Reshaping a nanobody against RsfS

The nanobody covered a patch of RsfS where a beta sheet meets neighbouring loops and short helices, a surface that mixes aromatic, aliphatic and acidic side chains. RsfS is a ribosomal silencing factor, here from Pseudomonadota.

The target sequence was: MDSKEFKQFVIDKMEDLKARDIVDIDVSEKSTVTDNMLICSGNSKRHVVSIAQNVVYETKQAGHAPLSVEGQQEGEWVLVDLGEIVVHVMQDDTRDFYQLEKLWS

The starting nanobody was: QVKLEESGGGLVQAGRSLRLSCAASEHTDGNYYLGWFRQAPGKERESVAVIIVNDRFINYADSVKGRFTISRDNAKKTLYLQMNSLKPEDTAVYYCAADPRPSRDSASWGQGTQVTVSS

A model of the two together, with the target as the first chain:
């Protein structure tokens, strides 16, 4: 699975669980360690965790297990580091507070 | 729960430097977010510099790139913001923020430190 196919695969797994407002930011010129930052919103702590867990599960099954997963216990912001892609699943108020999209876009 | 305190602000002339410090009550070597925000009077709070996933991703607002450097010293539980070539438009209250465990309804951040840059 090439990089573009893998990115679309990850986006599809976010969409499967009804992730909202998915943003794909190309950070390859700003970072030497990853190429894309995917950011999305969930409706609740449980929904955020479910989206993130689906990404974790499906990427593991596809042979691309995450390097790390942070924030699963709390559910306000879960970060899934896939190496060439990093996924941020956040509740709206948390997403607005940290303004990651403004810094990286 | 991490408690944060900012320090190092003050009045400086344009073109000079300041280093802000943010002392944390707990180690920050596991945090997936550490950052600095600023807010000038009558303006919205804006993100200035960020460290994500233990220094894996470091970035800056366009207005400060090449002049500001975010760093940390885990042994001292301290986050830093080195501000070089300061401009009057950098005048603001600067806040640090950390999210070592996103279990809170609001982010942890300090009370802020004033930076005033005179022309």
């Amino acid at each position: 699975m090439d990089s573009k196919e893998f990115k679309q695969f990850v986006i599809d797994k976010m969409e499967d669980l009804k992730a909202r407002d998915i943003v794909d930011i190309d950070v390859s010129e700003k970072s030497t360690v990853t190429d894309n930052m995917l950011i999305c919103s969930g409706n609740s702590k449980r929904h955020v965790v479910s989206i993130a867990q689906n990404v974790v599960y499906e990427t593991k099954q596809a042979g691309h297990a995450p390097l790390s997963v942070e924030g699963q216990q709390e559910g306000e912001w879960v970060l899934v580091d896939l190496g060439e892609i990093v996924v941020h699943v956040m509740q709206d108020d948390t997403r607005d507070f940290y303004q990651l999209e403004k810094l990286w876009s | 729960q991490v408690k944060l305190e900012e320090s190092g602000g003050g009045l400086v002339q344009a073109g000079r430097s300041l280093r802000l410090s943010c002392a944390a009550s707990e180690h920050t070597d596991g945090n997936y977010y550490l950052g600095w925000f600023r807010q000038a009077p009558g303006k919205e709070r804006e993100s200035v510099a960020v460290i994500i996933v233990n220094d894996r991703f470091i970035n800056y607002a366009d207005s400060v790139k090449g002049r500001f450097t975010i760093s940390r010293d885990n042994a001292k539980k301290t986050l830093y913001l080195q501000m070089n070539s300061l401009k009057p438009e950098d005048t603001a209250v600067y806040y640090c923020a950390a999210d070592p465990r996103p279990s809170r309804d609001s982010a942890s951040w300090g009370q802020g430190t004033q930076v005033t840059v005179s022309s």

The structures and outcomes below are all model predictions, and none was checked in the lab. Numbering runs sequentially along each chain, without an antibody scheme. In each round a script mutated the best nanobody so far, called the template. Mutated positions are always the binder's, and the residues they touch are the target's.

Round 1 combined Y to F at position 33, in CDR1, with F to L at position 57, in CDR2. The tyrosine had rested on W77 and Y98, the phenylalanine on V33, T34 and V86. The model rated the variant less likely to bind and could not place it reliably. Losing either the hydroxyl or the CDR2 ring could have been responsible.

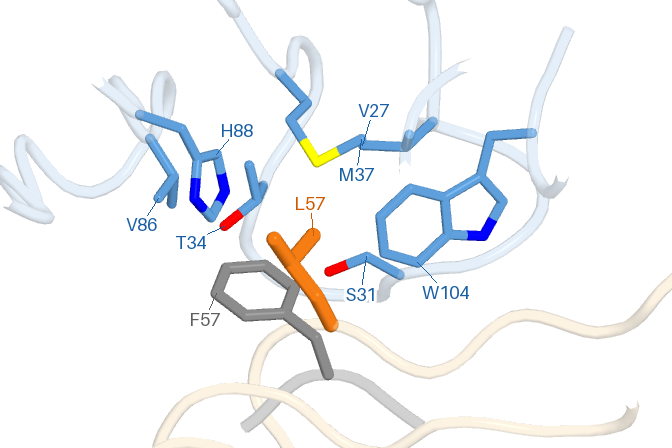
F to L at position 57 near the target's V27, T34 and V86, with the old side chain gray, the new one orange and target residues blue. Each close-up shows one of several predicted models, with close polar atoms joined by dashes; the description keeps to bonds found in a majority of the models.

Round 2 made Y to I at position 32 and I to W at position 58. The tyrosine had touched E70 and W77, hydrogen bonding to the latter's backbone, while position 58 had no lasting contact. This design was more likely to bind, by the model, and became the template. Isoleucine kept both neighbours and added L79, suggesting a good aliphatic fit against the sheet. The tryptophan made no stable contact, though an indirect contribution remained possible.

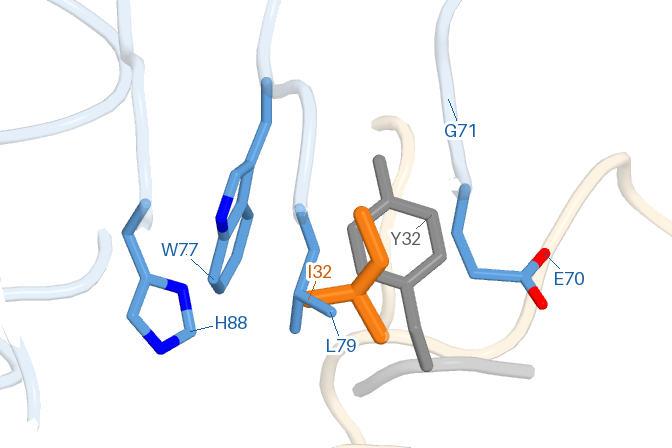
Y to I at position 32, beside the target's E70, W77 and L79.

In round 3 came Y to L at position 33, which lay against W77, Y98 and L100, and R to G at position 104, a CDR3 residue salt-bridged to E76 and D93. Predicted chances of binding fell sharply, with no dependable pose. Leucine may have been a poor substitute among aromatic rings, and glycine may have loosened the loop.

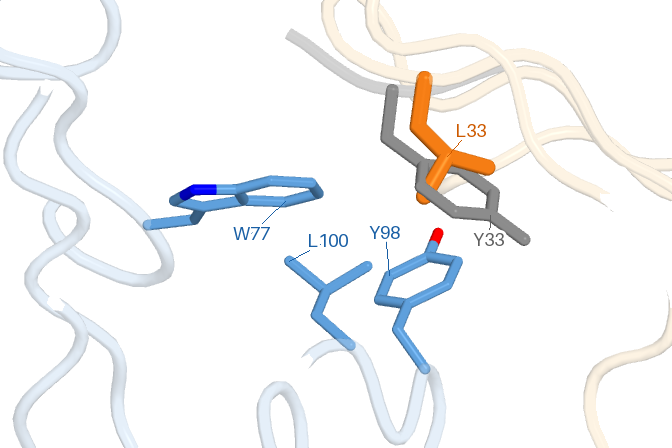
Y to L at position 33, with the target's W77, Y98 and L100.

Round 4 tried D to S at position 29, F to L at position 57 and S to Q at position 108. The aspartate had no regular partner, the phenylalanine touched V27, S31, T34 and V86, and the serine met F97. Binding became less likely, by the model. Leucine gave up S31 and V86 but reached W104, glutamine left F97, and the new serine stayed unengaged. The binder's F37 and A98 also lost the target's Y98, so weaker packing on that helix may have mattered.

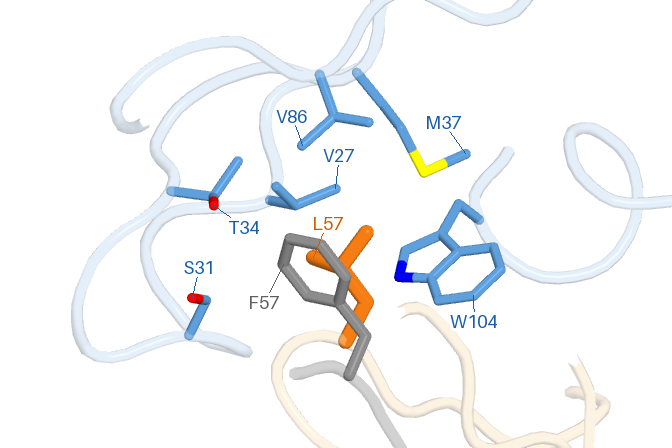
F to L at position 57, among the target's V27, T34, V86 and W104.

Round 5 paired D to H at the unengaged position 29 with R to I at position 56. That CDR2 arginine had formed a salt bridge with D81 and hydrogen bonds to T34 and the G83 backbone. The result was far less likely to bind in the model, which found no convincing pose. Isoleucine can make none of those polar links, a plausible cause.

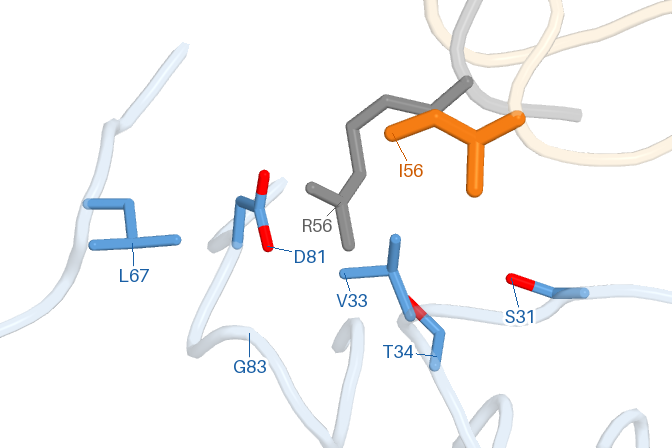
R to I at position 56, near the target's T34, D81 and G83.

For round 6 the mutations were R to N at position 101 and S to V at position 108. The arginine had paired with D93, hydrogen bonded to T94 and lain along F97 and Y98; the serine had touched F97. The model judged binding much less likely. Neither replacement held a contact, which probably loosened CDR3's grip on the helix.

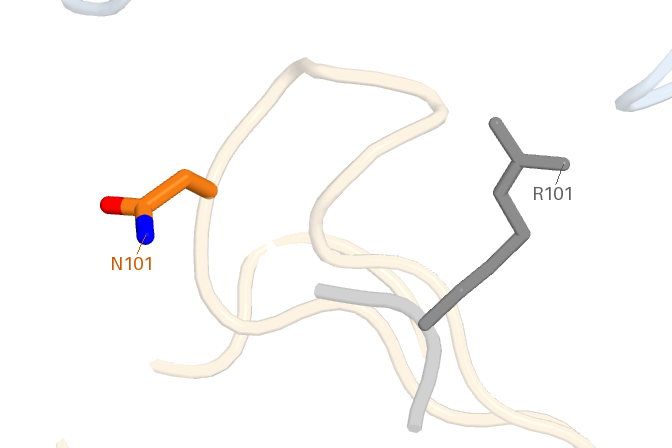
R to N at position 101, with the old binder laid onto the new pose and no target residue near enough to draw.

Round 7 introduced I to R at position 52, which sat on W104, and P to N at position 100, which only grazed Y98. This pair left the nanobody far less likely to bind, by the model, and without a trustworthy pose. A charge may have suited the hydrophobic site poorly, or CDR3 may have needed proline's stiffness.

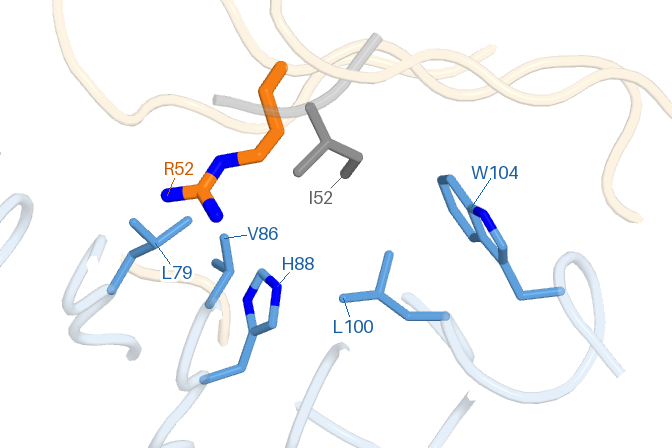
I to R at position 52, with the variant laid onto the earlier design's pose near the target's V86, L100 and W104.

Round 8 took R to N at position 56, the partner of T34, D81 and G83, and R to L at position 101, the partner of D93, T94, F97 and Y98. The predicted likelihood of binding dropped steeply and no clear pose emerged. Removing both positive charges from this acidic surface was the likely trouble.

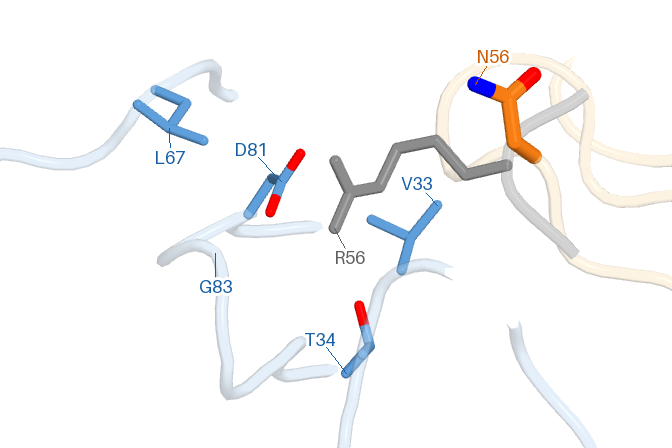
R to N at position 56, beside the target's T34, D81 and G83.

Round 9 made I to Y at position 32 and N to D at position 59. Isoleucine had covered E70, W77 and L79, while asparagine touched K30 and W104 and hydrogen bonded to the L103 backbone. By the model, the variant was much less likely to bind. Yet tyrosine kept its neighbours and bonded to the E70 and G71 backbones, and aspartate traded the L103 bond for a K30 salt bridge and a bond to W104. Those gains did not explain the drop, though contacts lost in CDR3 might have contributed.

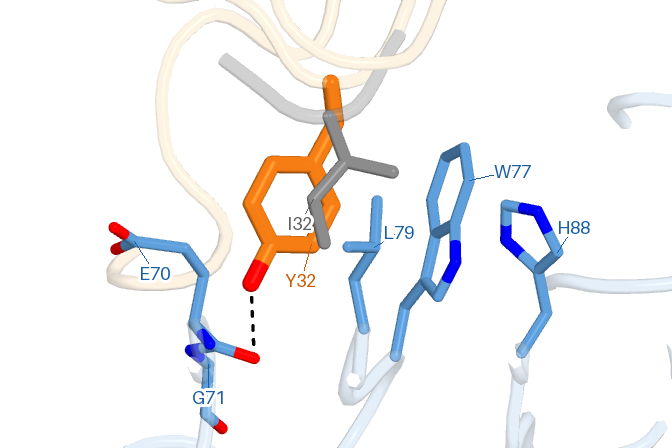
I to Y at position 32, near the target's E70, G71, W77 and L79.

Round 10 brought D to G at position 29, G to S at position 30 and F to L at position 57. The aspartate had been unengaged, the glycine had brushed E70, and the phenylalanine had touched V27, S31, T34 and V86. The model found this version more likely to bind, making it the template. Leucine kept only V27 and neither new CDR1 residue held a contact, but the binder's N31 now packed against E70 and its V53 against V86. Since the same leucine had appeared in two setbacks, a reshaped CDR1 was a plausible source of the gain.

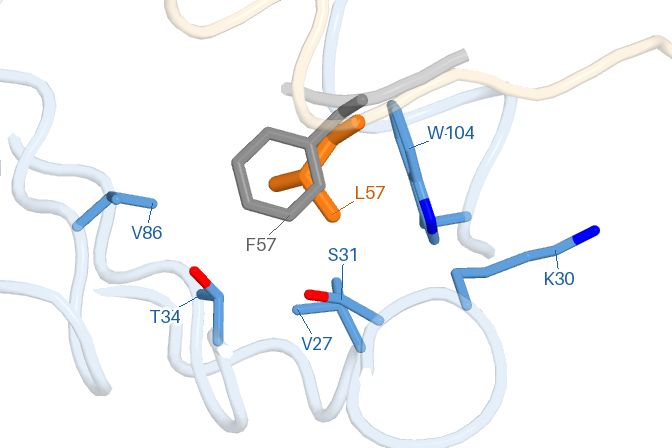
F to L at position 57, with the target's V27, S31, T34 and V86.

Round 11 changed N to Y at position 31, V to M at position 50 and R to Y at position 56. Their respective partners had been E70; L103 and W104; and V33, T34 and D81. Binding was predicted to be far less likely. Methionine added L100, but position 31 let go of E70 and position 56 only skimmed its surroundings. The lost hydrogen bonds and salt bridge probably outweighed the extra packing.

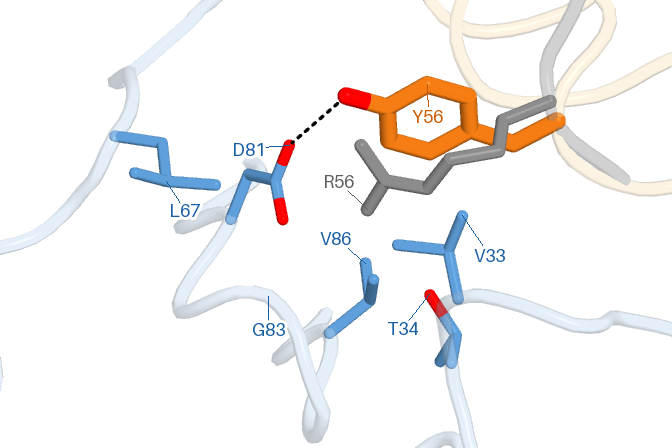
R to Y at position 56, near the target's V33, T34 and D81.

Round 12 combined Y to L at position 33, L to F at position 57 and N to S at position 59. The tyrosine had touched W77 and Y98, the leucine V27, and the asparagine K30, L103 and W104. The model could not settle on a pose and rated binding much less likely. As in round 3, the missing tyrosine was a suspect.

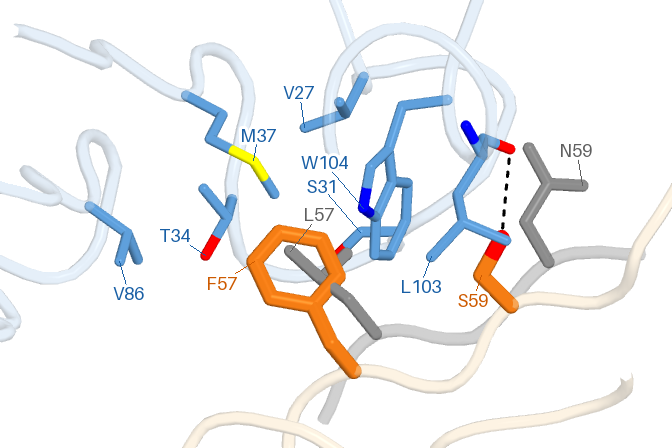
L to F at position 57 and N to S at position 59, near the target's V27, L103 and W104.

In round 13, L to F at position 57, next to V27, went with R to I at position 104, which had bonded to E76, Q91 and D93. The design came out far less likely to bind, by the model. Phenylalanine spread onto T34, M37, V86 and W104, while isoleucine touched D93 and T94 and bonded to E76 through its own backbone. However, the binder's N31, Y33 and F37 lost E70, W77 and Y98 respectively, hinting at an unfavorable shift across the interface.

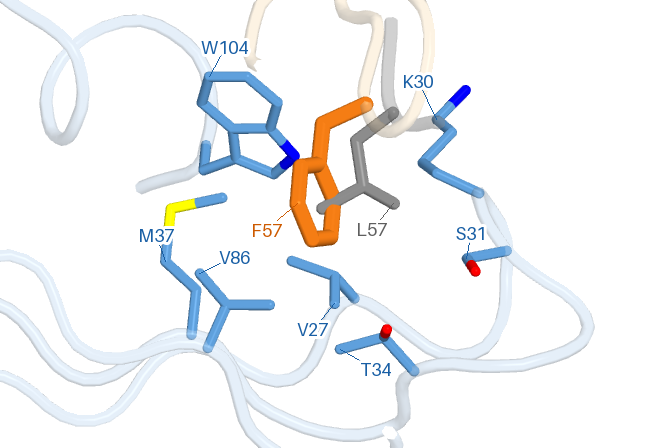
L to F at position 57, among the target's V27, M37, V86 and W104.

Round 14 joined I to Y at position 32, over E70, W77 and L79, with N to S at position 59, against K30, L103 and W104. Modelled prospects for binding fell a long way. Both replacements kept those partners, but the binder's N31 lost its packing on E70 and its V53 lost L79. The bulkier tyrosine may have displaced its neighbours, although it was never tested alone.

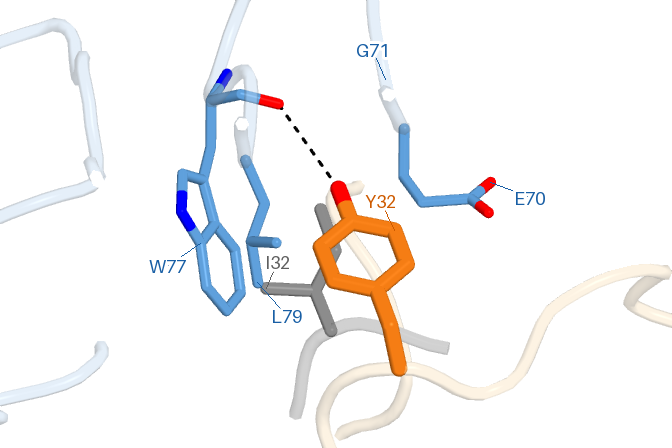
I to Y at position 32, with the target's E70, W77 and L79.

Round 15 made Y to R at position 33, R to G at position 56 and L to M at position 57. The old residues had touched W77 and Y98; V33, T34 and D81; and V27, respectively. The model considered the result far less likely to bind and offered no reliable pose. Aromatic packing and the D81 salt bridge were probably too much to give up.

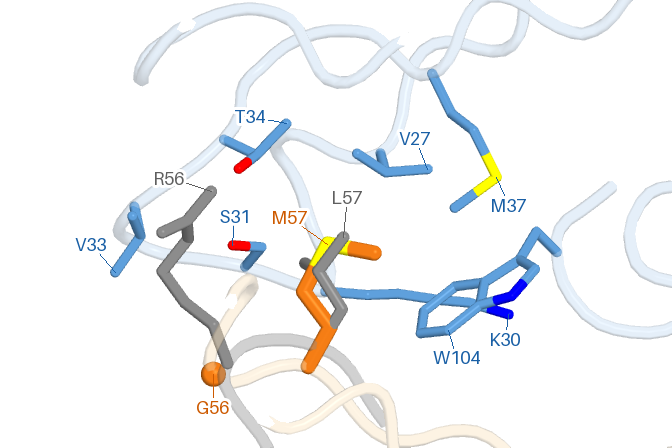
R to G at position 56 and L to M at position 57, near the target's V27, V33 and T34.

Round 16 tried Y to I at position 33, on W77 and Y98, and V to I at position 50, on L103 and W104. Binding looked much less likely to the model, with placement uncertain. Isoleucine may have been unable to mimic the flat ring at one site, or too large at the other.

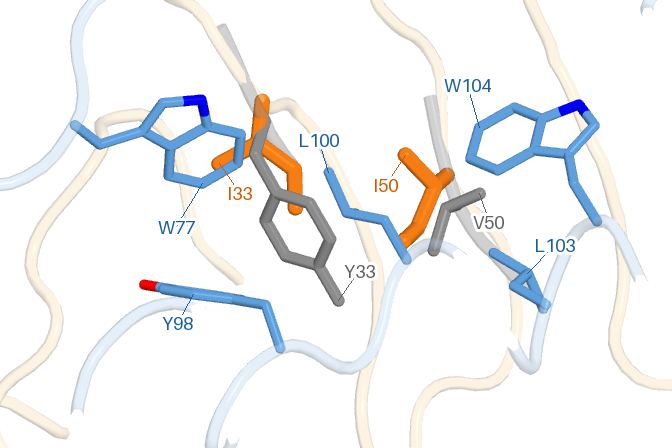
Y to I at position 33 and V to I at position 50, with the target's W77, Y98, L103 and W104.

Round 17 paired R to I at position 56, which engaged V33, T34 and D81, with A to S at position 98, whose backbone bonded to Y98. The predicted chance of binding was far lower. Isoleucine merely brushed K30 and S31, and serine held no contact. Every replacement of this arginine had now accompanied a steep fall, pointing to its charge and reach.

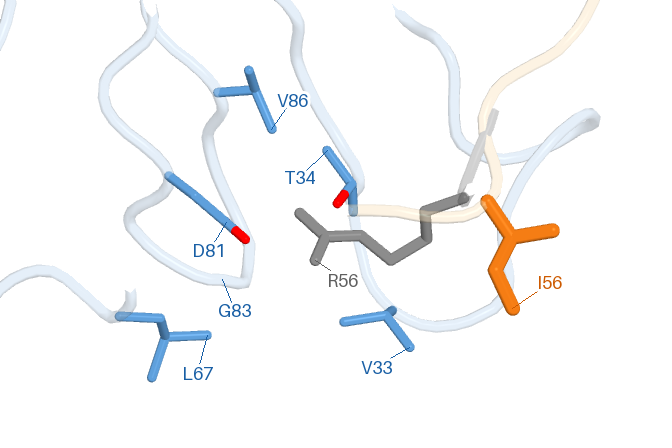
R to I at position 56, beside the target's V33, T34 and D81.

Round 18 made I to V at position 32, Y to N at position 33 and D to S at position 99. All had touched W77, with the isoleucine also on E70 and L79 and the tyrosine on Y98. By the model, this variant was much less likely to bind, and it had no credible pose. Shrinking them together probably left W77 poorly covered.

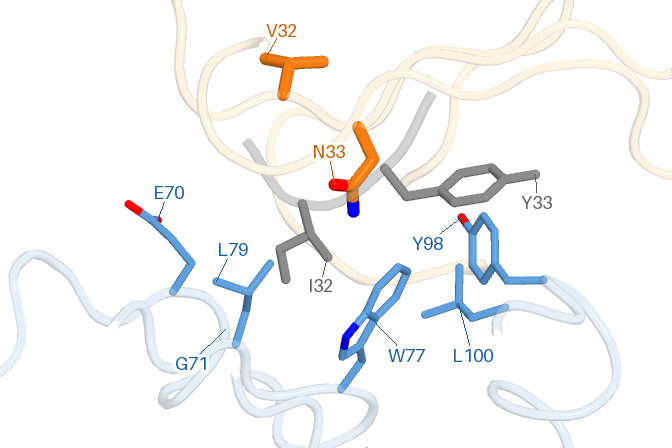
I to V at position 32 and Y to N at position 33, around the target's E70, W77, L79 and Y98.

Round 19 combined V to A at position 50, against L103 and W104, with R to L at position 104, bonded to E76, Q91 and D93. The nanobody became more likely to bind, by the model, and took over as the template. Alanine kept W104, leucine only grazed E76, and the binder's D99 gained packing on Y98. A smaller residue at position 50 may have eased the fit, consistent with the setbacks involving methionine and isoleucine, but the contacts did not settle which mutation helped.

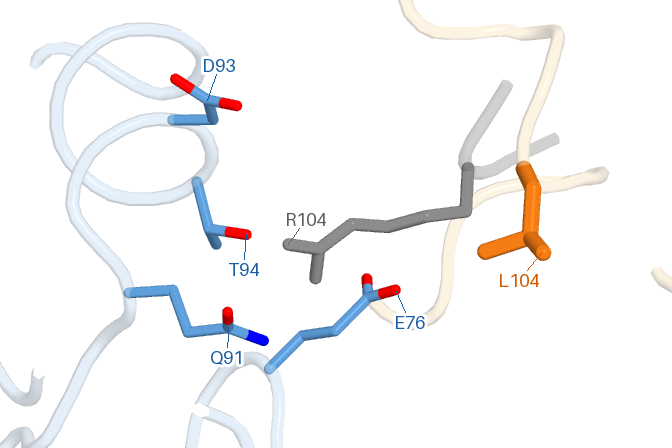
R to L at position 104, near the target's E76, Q91 and D93.

That design was the best overall, with a confidently modelled interface and a far higher predicted likelihood of binding than the start. It carried the mutations from rounds 2, 10 and 19: QVKLEESGGGLVQAGRSLRLSCAASEHTGSNIYLGWFRQAPGKERESVAAIIVNDRLWNYADSVKGRFTISRDNAKKTLYLQMNSLKPEDTAVYYCAADPRPSLDSASWGQGTQVTVSS

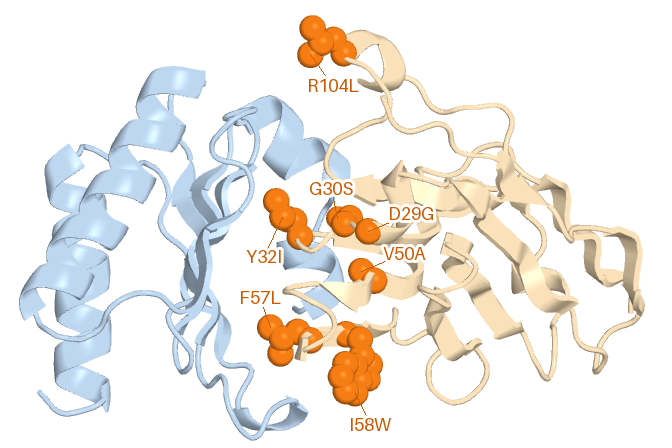
The final complex, with the target pale blue, the binder pale orange and side chains that differ from the start as orange spheres.

Because mutations always came in groups, the lessons rest on patterns. The predictions favored covering the target's W77, L79 and Y98 with isoleucine at binder position 32 and tyrosine at 33, and keeping arginine at 56 to meet D81 and T34. They favored a small residue at 50 and a hydrophobic one at 52 against the target's W104, with asparagine at 59 bonding to K30 and the L103 backbone. The binder's N31 held the target's E70, its R101 and W109 covered F97, and its F37 supported Y98. Leucine at 57 and 104 depended on the accompanying mutations. The predictions argued against replacing the binder's Y33, R56 or R101, adding bulk at 32 or 50, putting charge at 52, and gaining local contacts at the expense of those around the target's E70, W77 and Y98.